User: My target is the divalent cation tolerance protein CutA from a Planctomycetota bacterium.

Target sequence: MSDSTTNWIQVENLVEISTTFPDDIIADDVAEVLVQRGLVACAQVSGPIQSTYLWKGAYEQCSEHKLCVKTTLERMPAVVDLIRSRHPYEVPEITARRYHWMTEDYASWIIEATKPT

Starting 87-residue minibinder: PPPASGEIEPVEAGGYKIPVNIKEDEEGKVKFTKGVPALLKNKKDFTDEDEKEIREALKELKEKKSDMSDKEIDELIEKVIKDIRER

Co-folded model of the target and the binder:
Amino acid sequence: MSDSTTNWIQVENLVEISTTFPDDIIADDVAEVLVQRGLVACAQVSGPIQSTYLWKGAYEQCSEHKLCVKTTLERMPAVVDLIRSRHPYEVPEITARRYHWMTEDYASWIIEATKPT
Amino acid sequence: PPPASGEIEPVEAGGYKIPVNIKEDEEGKVKFTKGVPALLKNKKDFTDEDEKEIREALKELKEKKSDMSDKEIDELIEKVIKDIRER
């Protein structure tokens, strides 16, 4: 049952960064640029999602698409800068989470994919 | 997420989708705060005709939905074109 050759390791410097866009065309373009520049190993676009919130006392609903990227802490400032610069919202949702555990080969791939050239 | 104060006006021209953020300033003037070009699928190059189409579409939007001067829209347009060329 517990016999496994999978190397499940603790990681310290690998993050997920998330943001939302008003449509998939914008999300797809930002995803492509981030990967092409080697700033992220993987960029995943999902949606549509329905966003619900209060804004200036009014109940709001809209359709959005979520972009989630995997990268390193070292690359995170450049990723956030690019997302902000290419984001149509004035105050976009941009959040990050640290990974604590990952399979070793996947962690290695993220590190290799985001190495500075 | 709370939308920015203002509205998003989509523009499609020259093989790009260019959402424009529209907002009132302190004097009640309607201004574009930014336009962010996103590549449409299957666009392979950026030609002089593509640039012309984008300039025309953004100037038309400025006339329909803004109080911007010619200088202000020209500055926004140059930023959009620069962002495309530096993609």

What is the site like?

Expert: The target offers hydrophobic I25 and I26 amid acidic D23, D29 and E32, a loop spanning H87 to E93, and strand aromatics Y53 and W55. All structures and binding effects here come from computation, not experiment.

User: Rate binder mutations P3→G, A38→V and E56→K together: positive, negative or null for affinity?

Expert: Strongly negative, by prediction. P3 lay against target W55, A38 against target I25, I26 and D29, and E56 had no steady partner. The candidate cannot be placed reliably, so the cause is unclear.

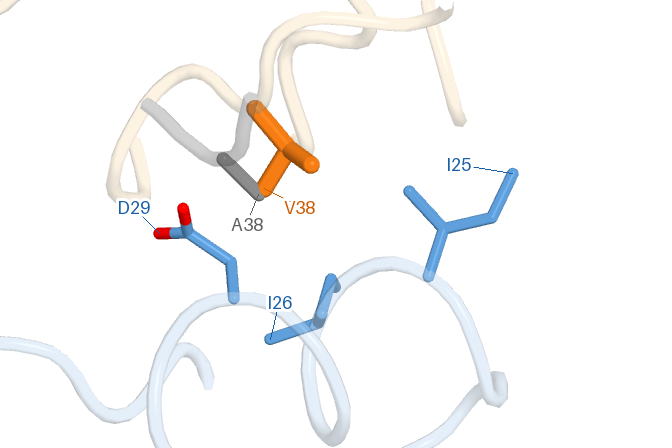
A38→V, old side chain gray and new orange, with target I25, I26 and D29 in blue. In every panel, a dashed line is a polar contact in that particular model; some don't hold up in repeat predictions, and the text doesn't count them.

User: K17→A, K41→V and R87→F: keep or toss?

Expert: Toss; predicted binding worsens greatly, with no dependable complex. K41 only grazed the target, but K17 formed a salt bridge with target D23, and R87 with target D29 and E32. Removing those positive charges plausibly hurts.

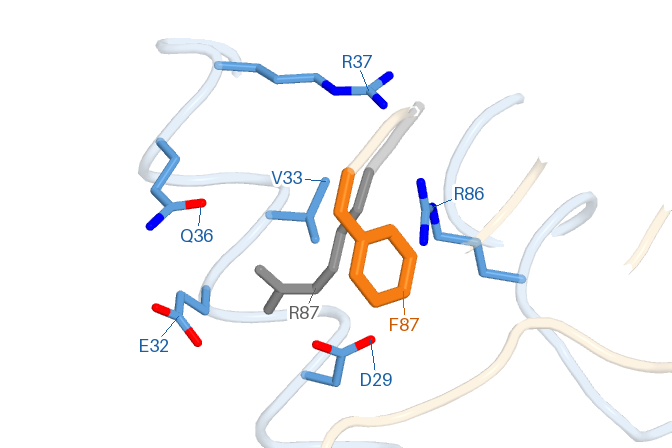
R87→F overlaid on the earlier complex, near target D29 and E32.

User: After P3→L and D83→F, does binding go down?

Expert: Yes, it is predicted to fall steeply. P3 rested on target W55, while D83 only brushed target R86. No clear binding mode emerges to explain the loss.

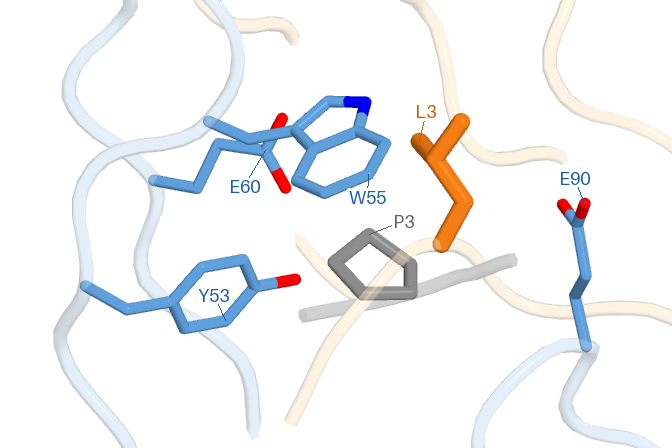
P3→L near target Y53 and W55.

User: How does P2→V with R87→Y fare against the running best?

Expert: Far worse in the prediction, with uncertain placement. P2 touched target Y53, and tyrosine cannot replace R87's salt bridges; either change could matter.

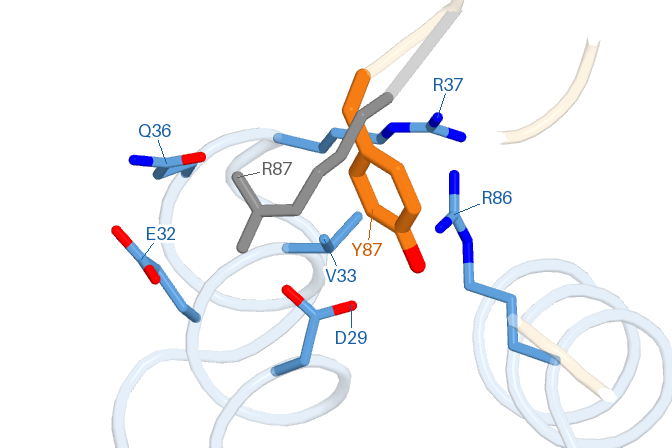
R87→Y overlaid on the earlier complex, near target D29 and E32.

User: Rate K34→Y with L40→M for affinity.

Expert: Predicted strongly negative, with no reliable arrangement. L40 touched target I25, and K34 hydrogen-bonded to the target backbone at H87 and Y89. Tyrosine may not reach backbone oxygens as a flexible lysine does.

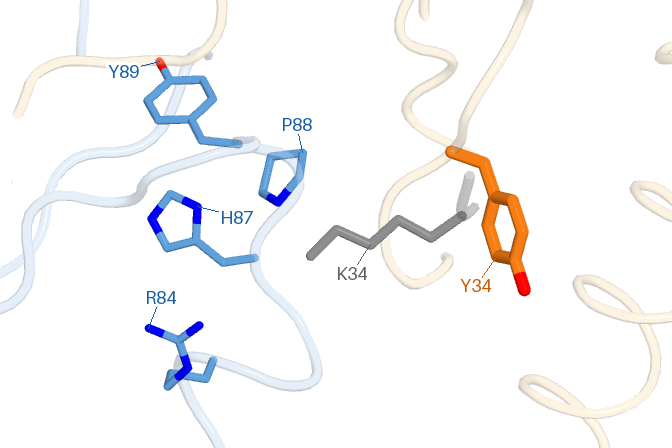
K34→Y near target H87, P88 and Y89.

User: P1→E, K34→M and D83→E: keep or toss?

Expert: Toss; expected binding is far weaker, so the start remains the running best. The geometry is unresolved, but methionine lacks K34's hydrogen-bonding amine, and a glutamate replacing P1 might repel its neighbour, target E64.

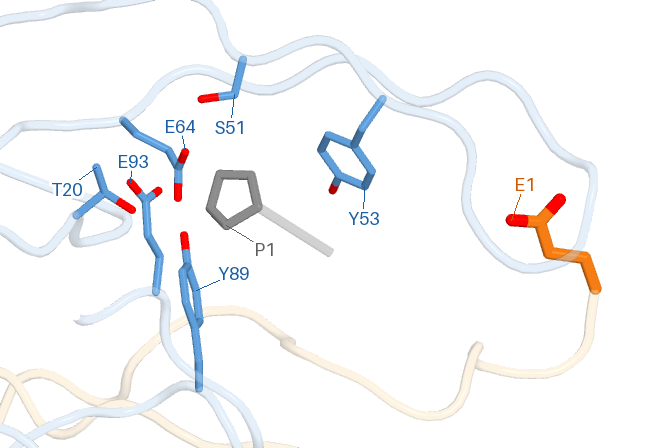
P1→E overlaid on the earlier complex, near target Y53 and E64.

User: Does binding drop after S5→P and P19→Y?

Expert: No, predicted binding rises greatly, making this the running best. Binder position 5 stays peripheral. Y19 retains proline's contacts with target I26 and P88, adds P22 and D23, and hydrogen-bonds to D23 and the I26 backbone. A ring with a polar tip seems to suit this mixed surface, though the mutations are not tested separately.

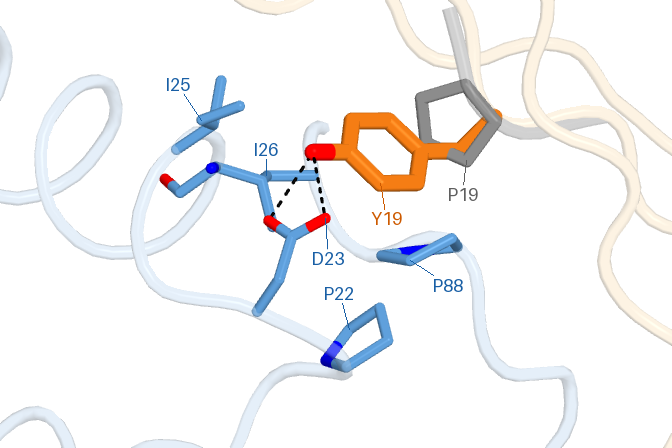
P19→Y near target P22, D23, I26 and P88.

User: How does P3→N with N21→L compare?

Expert: About equally, as modelled, and neither is kept. Binder position 3 touches target Y89 either way. L21 still meets target E90 but loses asparagine's hydrogen bond to the target P88 backbone, perhaps offset by a salt bridge gained between binder K23 and target E90.

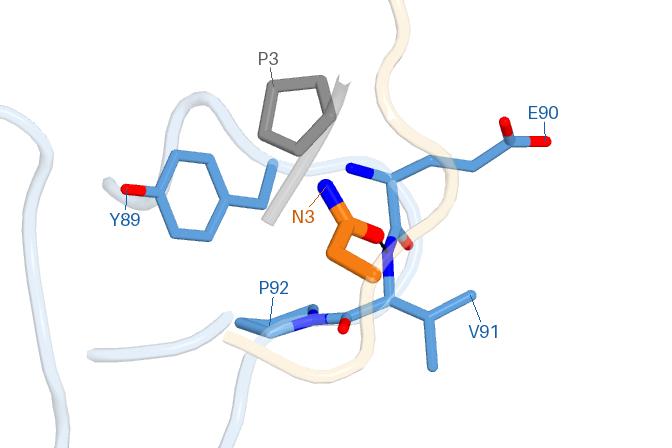
P3→N near target Y89 and E90, with the old binder overlaid on the new complex.

User: Rate Y19→I with L40→V.

Expert: Strongly negative for computed affinity. I19 touches target I26 and P88 but loses tyrosine's hydrogen bonds and its reach to target P22 and D23. The shorter V40 scarcely reaches target I25. Both losses may contribute.

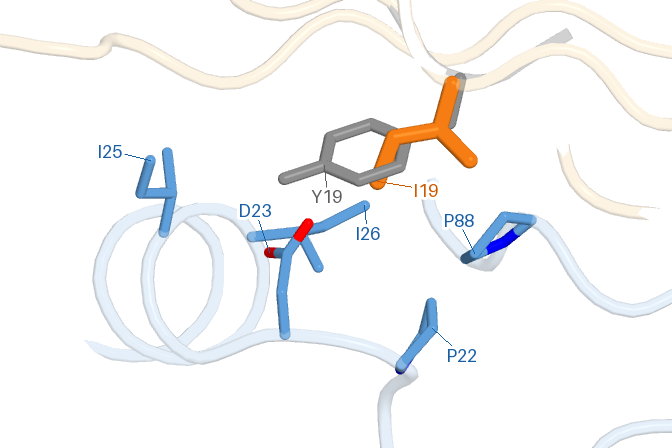
Y19→I near target D23, I26 and P88.

User: Y19→L and E86→Q: keep or toss?

Expert: Toss; predicted binding worsens. Q86 preserves the backbone hydrogen bond to target R37, although binder R87 loses its own. L19 gives up the same contacts as isoleucine, making it the likelier cause.

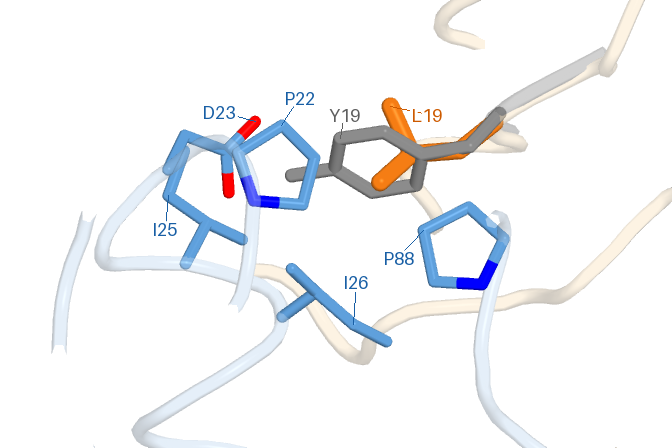
Y19→L near target D23, I26 and P88.

User: Does binding go down with P2→D, A38→V and I84→L?

Expert: No, it is predicted to stay about level, and the running best stands. Binder position 2 leaves target Y53, C62 and E64 to hydrogen-bond with the target backbone at E90 and V91. V38 loses alanine's contact with target I25, and binder position 84 has no steady partner either way. Gains and losses may cancel.

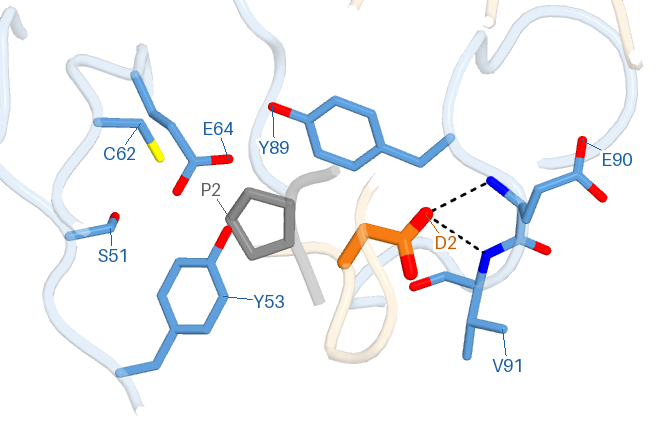
P2→D near target Y53, E90 and V91.

User: How does P2→D fare with K17→R and N21→Y?

Expert: Better, by prediction, and all three join the running best. D2 again engages the target backbone at E90 and V91, where a carboxylate can accept hydrogen bonds from amides. R17 keeps lysine's contacts with target D23 and I25. Y21 trades a hydrogen bond to the target P88 backbone for one to target E90. No mutation can take sole credit.

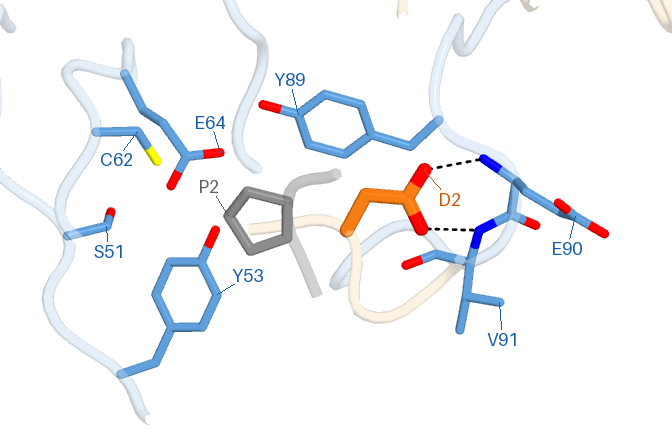
P2→D near target Y89, E90 and V91.

User: Rate P1→M, A38→H and E86→Q.

Expert: Strongly negative in the prediction. M1 adds backbone hydrogen bonds to target T20, E64 and E93, and H38 bonds to target D29 and R86 while leaving I25. Q86 loses target R37, and binder residues 2 to 4 lose packing. Histidine's bulk may shift the binder enough to outweigh the new bonds.

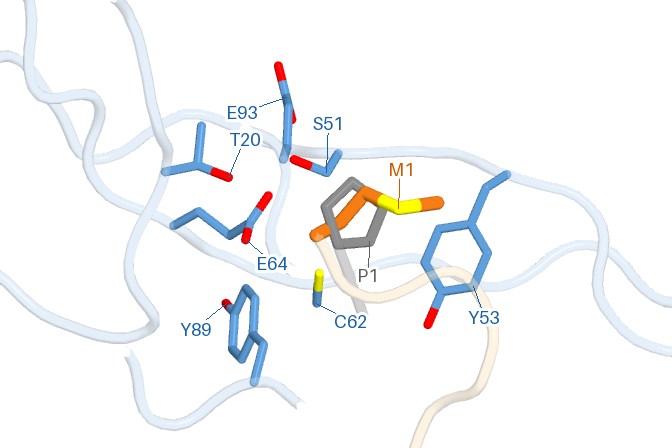
P1→M near target T20, Y53, E64 and E93.

User: K23→N and R87→W: keep or toss?

Expert: Toss; modelled binding worsens sharply. N23 loses the salt bridge to target E90. W87 rests on target R86, giving up the bridges to target D29 and E32 and contacts with V33 and R37. Charge pairing appears to matter more than relieving repulsion between the arginines.

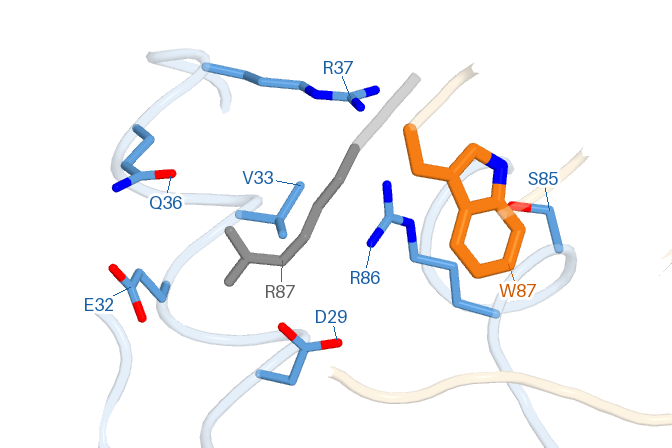
R87→W near target D29, E32 and R86.

User: Does binding fall after D2→M and A38→Q?

Expert: Yes, a large fall is predicted, and the candidate has no trustworthy placement. Methionine cannot reproduce D2's hydrogen bonds to the target loop, and glutamine may crowd the target helix where A38 sat.

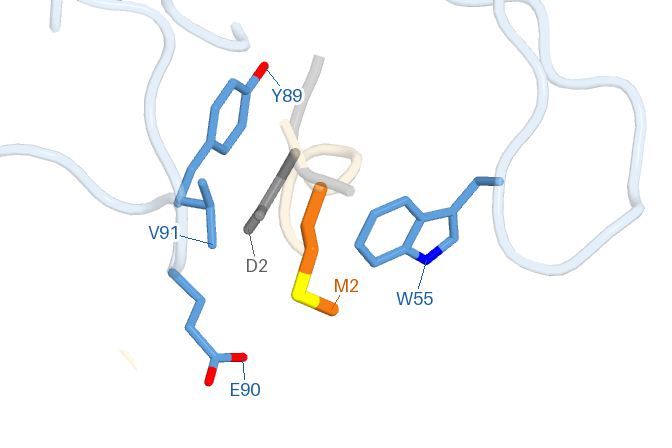
D2→M near target Y89, E90 and V91.

User: How does P3→L with K34→M fare?

Expert: Far worse, as computed. L3 keeps target W55 and V91, adding a backbone hydrogen bond to the latter. M34 still touches target P88 but loses the bonds to the target backbone at H87 and Y89, the more plausible cause.

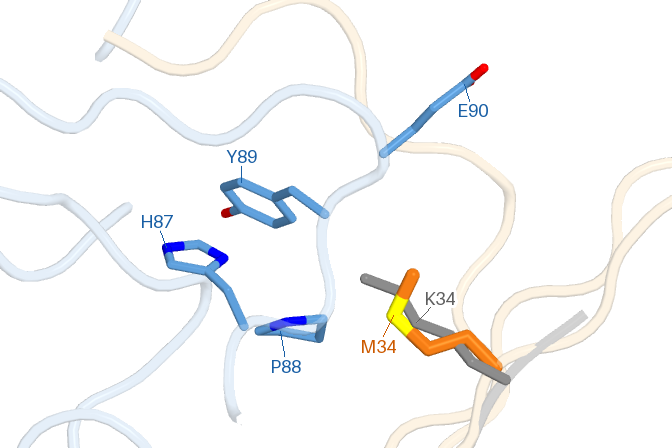
K34→M near target H87, P88 and Y89.

User: Rate A4→N, Y19→F and D83→S.

Expert: Strongly negative for expected affinity. N4 hydrogen-bonds to target E90, which alanine leaned on, and touches target W55 as binder P3 leaves it. Binder position 83 stays marginal. F19 retains tyrosine's packing but not its hydrogen bonds, suggesting the hydroxyl matters, though this candidate does not isolate it.

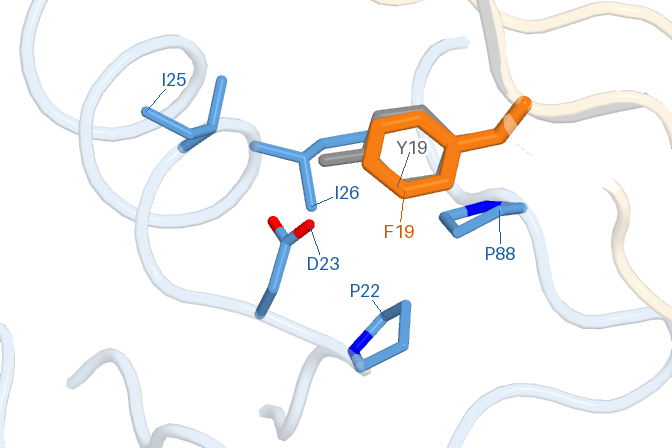
Y19→F near target P22, D23, I26 and P88.

User: Which design is best overall, and what does this target want?

Expert: The candidate carrying P2→D, S5→P, K17→R, P19→Y and N21→Y, which is predicted to bind far better than the start.

Final sequence: PDPAPGEIEPVEAGGYRIYVYIKEDEEGKVKFTKGVPALLKNKKDFTDEDEKEIREALKELKEKKSDMSDKEIDELIEKVIKDIRER

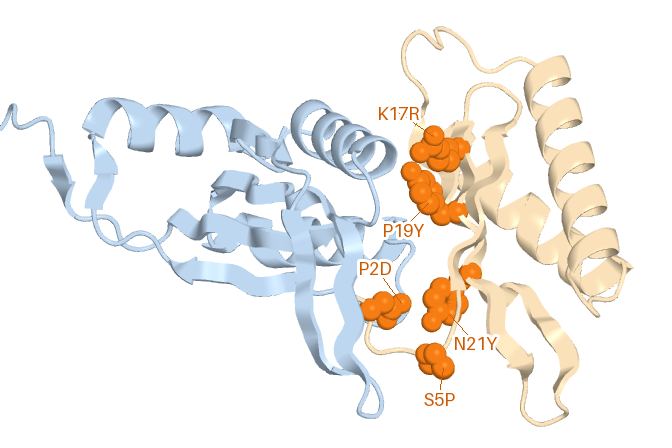
The final complex, target pale blue and binder pale orange, with mutated side chains as orange spheres.

The predictions favor tyrosine at binder position 19, packing among target P22, I26 and P88 while hydrogen-bonding to D23 and the I26 backbone. They favor positive side chains facing the target's acids: binder 17 at D23, 23 at E90, and 87 at D29 and E32. Along the target loop, they favor hydrogen-bonding partners, with binder D2 and K34 engaging its backbone and Y21 reaching E90. Binder P3, I8, V36, A38 and L40 supply nonpolar packing.

Because mutations came in groups, the cautions are inferences: avoid stripping the polar groups from binder positions 2, 19 and 34, replacing R87 with an aromatic, or putting a large side chain at 38. Extra hydrogen bonds alone do not ensure better predicted binding.